The starting design was an antibody Fv modelled against a DUF1579 domain-containing protein from Dyella. It sat across the target's N-terminal helix and the neighbouring strands and loops.

Target sequence: MNGEWQWMAGRWEREERISATRWGPAGVARGCIDARIELGGRLLVQDYRHDRDGATALRVHAVFVAEPAGRVSLYWFDSCGFLPQEPAAGAWCDEVLTIVRRSPRGQTRHRYTPRDAQASRLELASSFDDGVSWEPLMETTYHRIGD

Starting design: VH: EVQLQESGPSLVKPSQTLSLTCSVTGDGINSARWSWIRKFPGNKLEYMGYIDDDGSTYYHPSLKSRISITRDTSKNQYYLQLNSVTTEDTATYYCARGRLKYWGQGTSVTVSS VL: DIVLTQSPATLSVTPGDSVSLSCRASQSVRKFLHWYQQKSHESPRLLIKYAKFRVSGIPSRFSGSGSGTDFTLSINSVETEDFGMYFCQQGYTPTYTFGGGTKLEIK

Backbone model:
């Protein structure tokens, strides 16, 4: 029963600042998001395209499922072939959605921070020590371009 | 639990600078957006502006020439500075977090000679 | 700036009455309209976000409706603790604006 899907839905674009990591160099990319509310507000379905150097480098189909007490499950499917065996767990706390995705190679933390109706912030970080410390991966402010 | 507390003078003379502090507990100051809002006599609320988690600021256009919002992460505080006040700036001033769910208790400021 | 016009300015009622408070925006704010209660000597309290979603801990007698430019806060069977000021607030543009308020008072 969280009204935040009303805020997150719509079409968005963003400039993404990618940190240098053990997986690749720093750089800049462009993100495009189409997100829709489905199943009477239970789901937010997000299609995301990540473009770098003039070509699509990543596509994601993500399903955010609202659960009791502000909890959220994230089902993340991407074009890089890493498919979830179970959903990532997250929660809304103090108007910030934090979700941690796990894989054999570590953890990725997503932090979605609403700023206003026209803009939001996403921060990604990686952990290689089971959540003890987090290294920056990507930050962006994305802007609404449509409904 | 996030708590916010305003502090500063209750009386300021016209043409002086109003300076208020918001002290935050239960959260880090660089983890959210932090706002200032004021309520005039007669119950009119005005959103004054914010400082965001990355340090960027936004100010109400009518106040832009004389307002400043800053922060000090080591003290976990953020500040309002309003220059060249007049009696029209008499109000209760509130600090608030995020999209205005968490508010301080408010501090009453009178601008009078 | 988006102007929010609240009506009526004052509602005088007896506990147990049901009331509706109106907020009209000068241009569409879609569903980015929020309702606050402010009792004497207290800070504003968020009741309803995004036109219709009660915040956790808000009694079910409070409900909201509307989209675009016309919004309503309804209180079914007013209780003595409900008396005070009610404000709408739009969060659609970066400069948030508030309505002038409706005072709910005991008859």

Every structure and binding outcome here came from prediction, not measurement. Residues are numbered sequentially along each chain.

Heavy-chain D52, D53 and D54 gathered around target R115, while heavy-chain R33 paired with target D116. Heavy-chain R97 and R99 reached target D94 and E95. Light-chain F32, Y50 and F53 covered the N-terminal region, and light-chain R30 paired with target D147. Each design was compared with its parent, the best design up to that point.

Light-chain K31I and F53L replaced a lysine that grazed target Q6 and a ring lying against target G3 and Q6. The variant was predicted to bind far worse. It could not be placed reliably, so no contacts explained the loss.

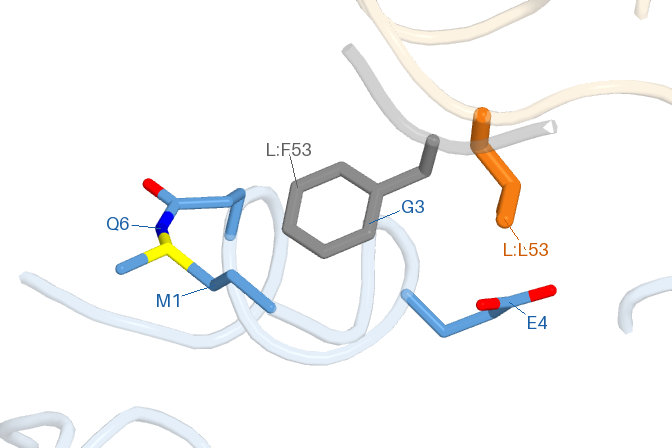
Light-chain F53L beside target M1, G3, E4 and Q6, with the old side chain gray, the new one orange and target residues blue. Throughout, dashed lines are the polar contacts of just the one model drawn; the text goes by what most predictions agree on, which may be fewer bonds.

Light-chain Y92W and P94G changed a tyrosine whose backbone hydrogen-bonded to target Q118 and a proline that brushed target D116. The model indicated greatly improved binding, and both were carried forward. Light-chain W92 kept the bond and settled against target A117 and R144, while the glycine stayed peripheral. The larger ring plausibly buried more surface, though the glycine may have helped the loop adjust.

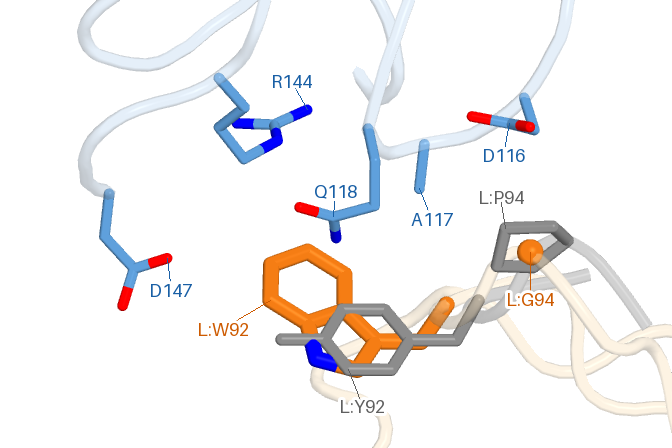
Light-chain Y92W and P94G with target D116, A117, Q118 and R144.

Heavy-chain G28S and R99L came with light-chain G91S. The arginine had formed salt bridges with target E4 and E95; of the glycines, only the light-chain one touched the target, faintly, at A117. The computed outcome was no real change, and the parent stayed. The leucine traded those bridges for contact with target R115, and light-chain S91 made a backbone hydrogen bond to target A117. Gains and losses may have cancelled.

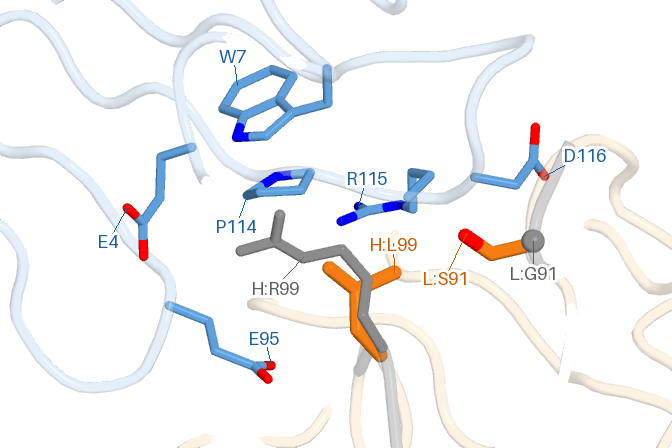
Heavy-chain R99L and light-chain G91S with target E4, E95, P114 and R115.

Light-chain F53Y added a hydroxyl to a ring resting on target N2 and G3. It was predicted to roughly preserve affinity and was not kept. The tyrosine covered the same residues, suggesting that the hydroxyl added little.

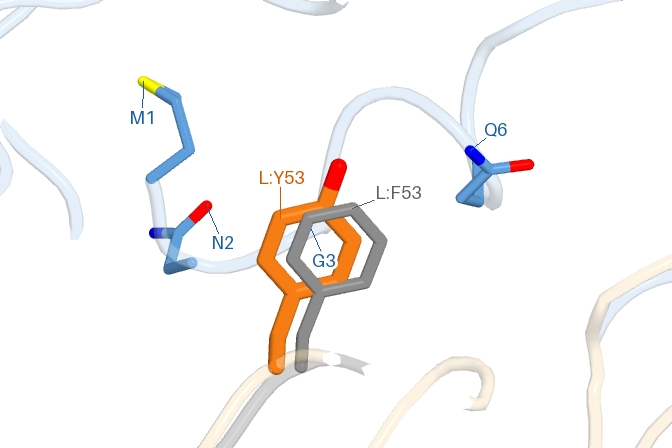
Light-chain F53Y with target M1, N2, G3 and Q6.

Light-chain F32M and W92Y altered two rings, the first against target Q6, W7 and A117, the second against target A117 and R144. The binder was now expected to bind much less readily, and no dependable pose emerged. Because the starting design had docked with that tyrosine, suspicion fell on losing the flat face of light-chain F32, although that substitution was not isolated.

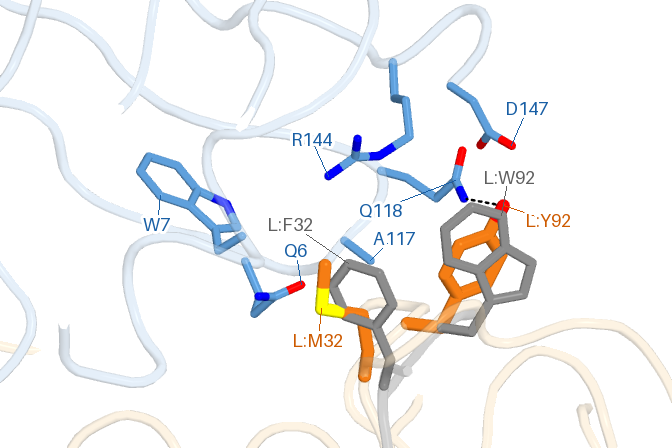
Light-chain F32M and W92Y with target Q6, W7, A117 and R144.

Heavy-chain R33Y and R99Y replaced the arginine paired with target D116 and the one paired with target E4 and E95. This variant bound far worse in the prediction. Its position was uncertain, but neutral tyrosines could not have supplied those salt bridges, a likely cost.

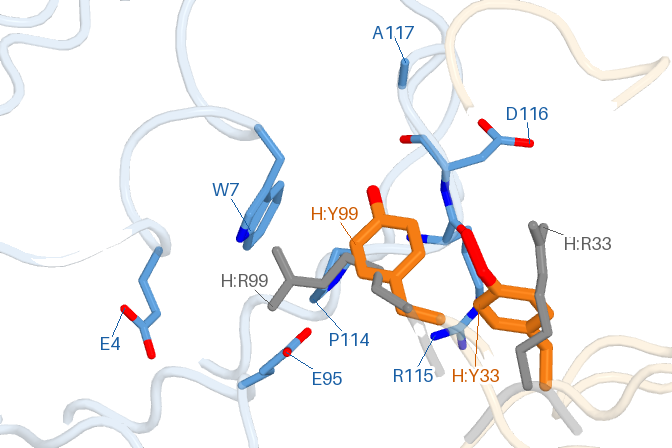
Heavy-chain R33Y and R99Y with target E4, E95, R115 and D116.

Light-chain R30N changed the partner of target D147. Modelling showed impaired binding. The shorter, neutral asparagine hardly reached the aspartate, suggesting that this spot rewarded a long, positive side chain.

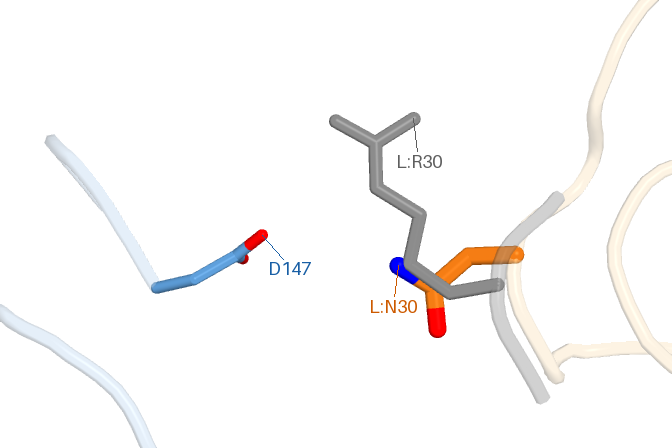
Light-chain R30N with target D147.

Heavy-chain A32I enlarged a residue that had no consistent target contact. The predicted outcome was a gain in binding, and this design became the parent. The isoleucine lay against target T113 and P114, so its branched hydrocarbon probably filled space that alanine had left open.

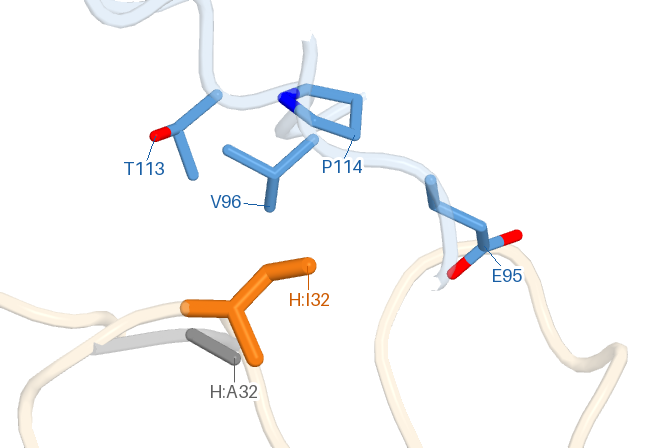
Heavy-chain A32I with target E95, V96, T113 and P114.

Heavy-chain Y58G, at a position without steady contact, joined light-chain F53Y and G91S. The phenylalanine had covered target M1, N2, G3 and Q6, and the glycine had skimmed target A117. The combination was predicted to enhance affinity, and all three were carried forward. Light-chain S91 again bonded backbone to backbone with target A117, and light-chain Y53 stayed on the N-terminus. Heavy-chain S31 gained a backbone bond to target R111. Better seating of the loops may explain the gain, but no single substitution could be credited.

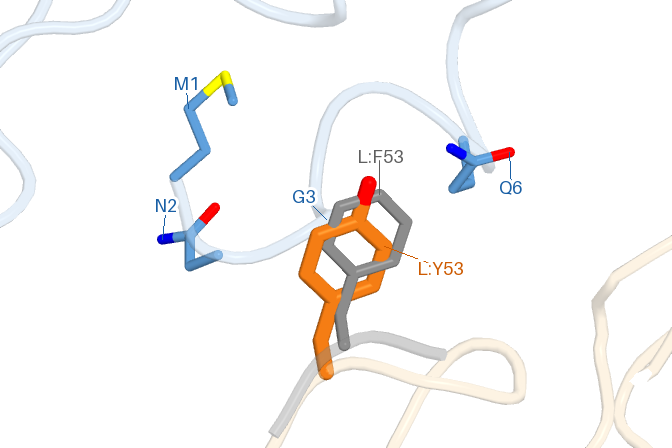
Light-chain F53Y with target M1, N2, G3 and Q6.

Heavy-chain S56E and R97A were combined with light-chain Y96G. The serine had no regular partner, the arginine held target D94 and E95, and the tyrosine bonded to the backbone of target R115. The binder was expected to bind less readily. None of the new residues engaged the target, and a new bond from heavy-chain N30 to target D94 apparently fell short of compensating.

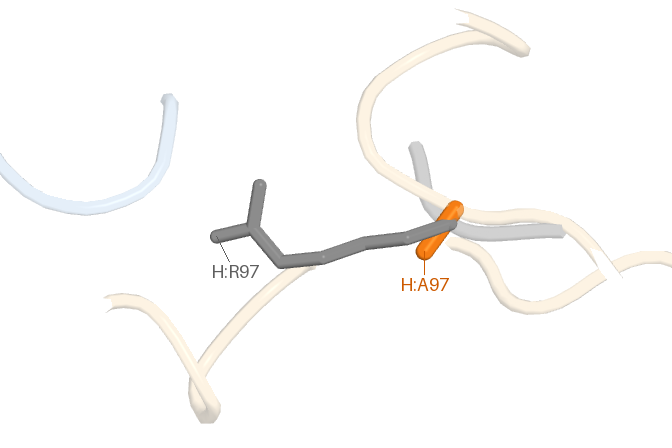
Heavy-chain R97A, with the old binder laid onto the new pose and no target residue near enough to draw.

Heavy-chain R33Q and S56Q replaced the arginine lying on target R115 and pairing with target D116, along with the same unengaged serine. The variant was predicted to bind far worse. Heavy-chain Q33 only grazed target R115 and the other glutamine found no partner, making the lost salt bridge the likelier cause.

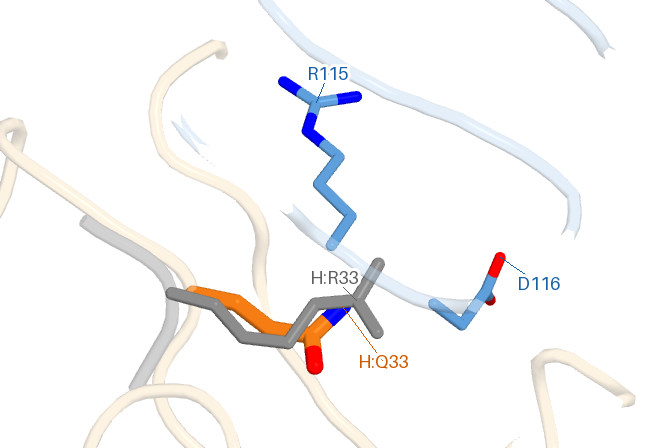
Heavy-chain R33Q with target R115 and D116.

Heavy-chain D52Q and R99H came with light-chain Y96K. The aspartate and tyrosine had held target R115, and the arginine had bridged target E4 and E95. The model reported impaired binding. The glutamine and histidine stayed in contact but formed no salt bridges, and the lysine did not engage. Weaker charge pairing was a plausible reason.

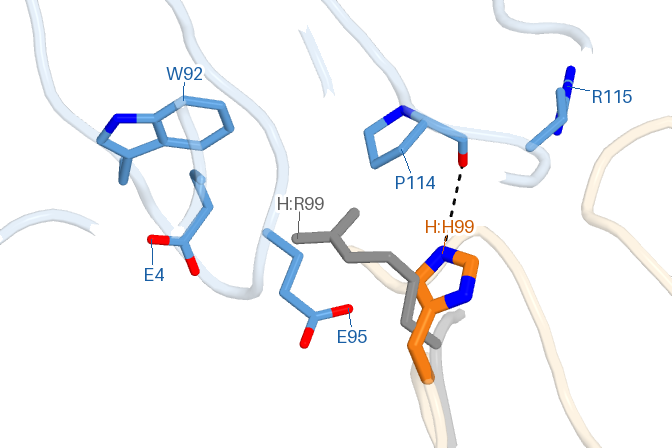
Heavy-chain R99H with target E4, E95, P114 and R115.

Heavy-chain R33M with light-chain R30E and W92F changed the partners of target D116, D147 and R144, respectively. The computed outcome was a large loss of binding. The methionine touched target R115 but offered no charge, the glutamate put acid beside acid at target D147, and the smaller ring no longer reached target R144. Each could have contributed.

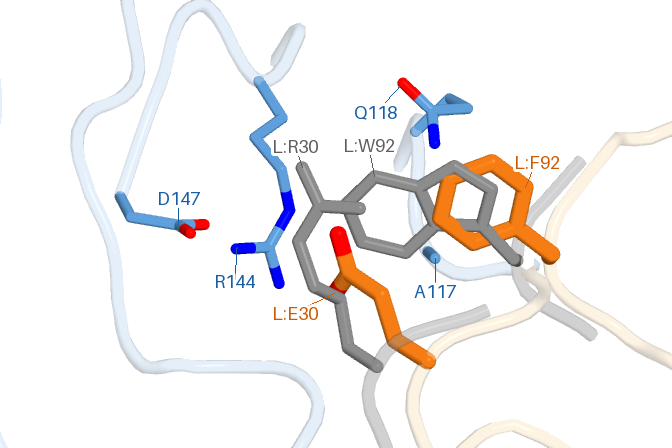
Light-chain W92F and R30E with target A117, Q118, R144 and D147.

Heavy-chain R33D, alone, reversed the charge facing target D116. It was predicted to reduce affinity sharply. The aspartate merely brushed target P114 and R115, and heavy-chain D54 also lost its bridge to target R115. A short acid apparently had neither the reach nor the charge needed here.

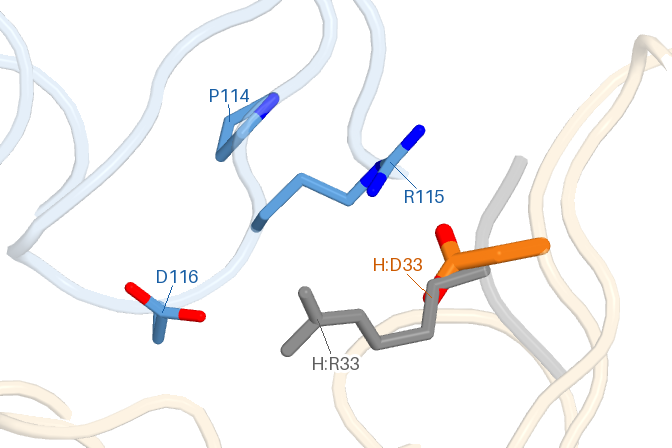
Heavy-chain R33D with target P114, R115 and D116.

Heavy-chain I32T with light-chain R30S and G94R changed residues that had, respectively, rested on target T113, paired with target D147 and grazed target D116. The binder was now expected to bind much less readily. The threonine kept only faint contact and the serine none, while the arginine met target D116 but approached the positive target R115. Lost contacts and repulsion may have compounded each other.

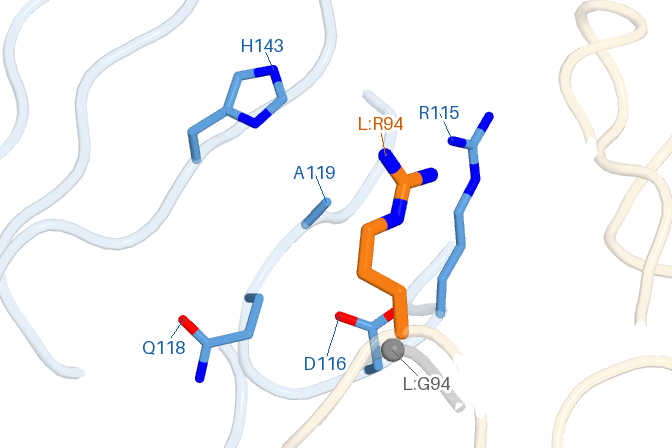
Light-chain G94R with target R115, D116 and Q118.

Heavy-chain R97H and R99Y with light-chain F32T replaced the arginines serving target E4, D94 and E95 and the ring on target Q6, W7 and A117. The variant bound far worse in the model. With no trustworthy pose, the loss of charge and aromatic surface remained only a possible explanation.

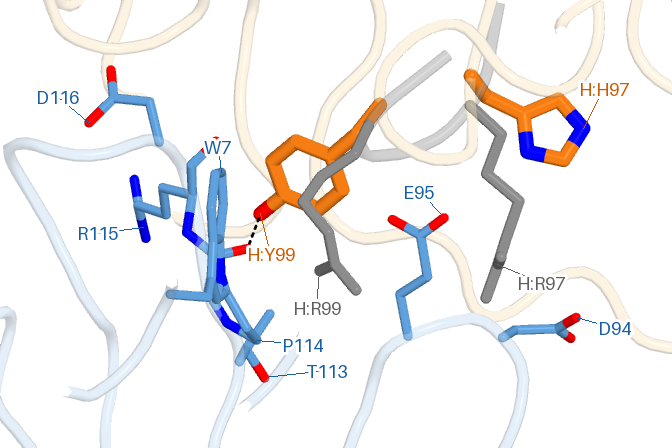
Heavy-chain R97H and R99Y with target W7, D94, E95 and P114.

Heavy-chain D54E lengthened an acid paired with target R115. The model indicated impaired binding. The glutamate kept that salt bridge and added one to target R121, so the contacts did not explain the result.

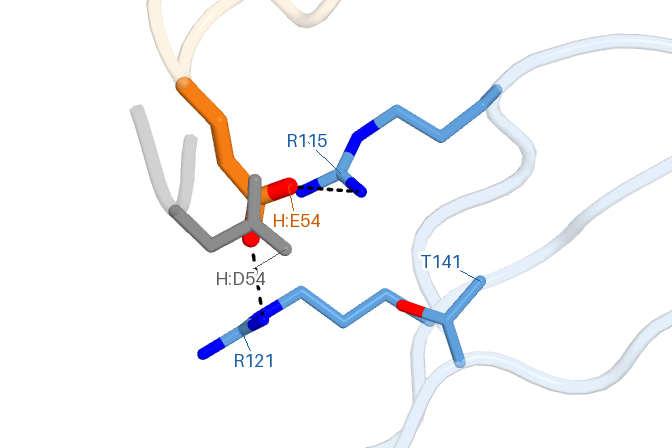
Heavy-chain D54E with target R115, R121 and T141.

The best design overall carried heavy-chain A32I and Y58G with light-chain F53Y, G91S, Y92W and P94G. It was predicted to bind far better than the start, with a confidently modelled interface.

Final design: VH: EVQLQESGPSLVKPSQTLSLTCSVTGDGINSIRWSWIRKFPGNKLEYMGYIDDDGSTGYHPSLKSRISITRDTSKNQYYLQLNSVTTEDTATYYCARGRLKYWGQGTSVTVSS VL: DIVLTQSPATLSVTPGDSVSLSCRASQSVRKFLHWYQQKSHESPRLLIKYAKYRVSGIPSRFSGSGSGTDFTLSINSVETEDFGMYFCQQSWTGTYTFGGGTKLEIK

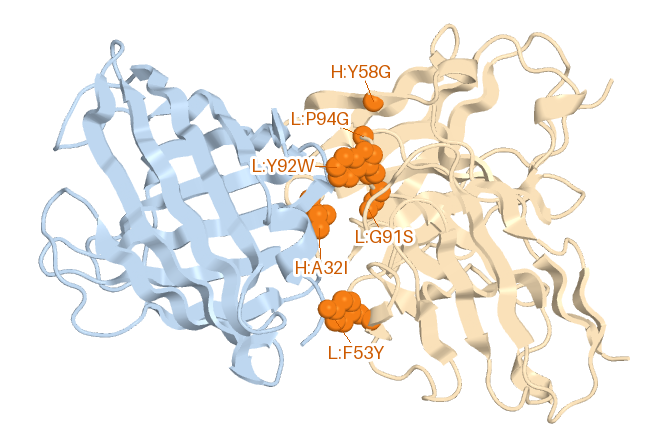
The whole final complex, with the target pale blue, the binder pale orange and side chains that differ from the start as orange spheres.

The predictions favored long, positive side chains opposite the target's acids. Single substitutions supported heavy-chain R33 at target D116 and light-chain R30 at target D147, and every design lacking heavy-chain R33 fared far worse. Heavy-chain R97 and R99 served target E4, D94 and E95, but were changed only in combinations, one of which tolerated leucine in place of the latter. Around target R115, the predictions favored keeping heavy-chain D52, D53 and D54, with aspartate preferred to glutamate at the last.

Beside those charges, they favored close packing: heavy-chain I32 on target T113, light-chain F32 on the N-terminal helix, and phenylalanine or tyrosine at light-chain position 53. Light-chain S91 and W92, each gained in a combination, held target A117 and Q118 through backbone bonds and a broad ring. The changes to avoid, on these predictions, were neutralizing or reversing the charges facing target D116 and D147 and, less certainly, stripping the light-chain aromatic rings or crowding more positive charge against target R115.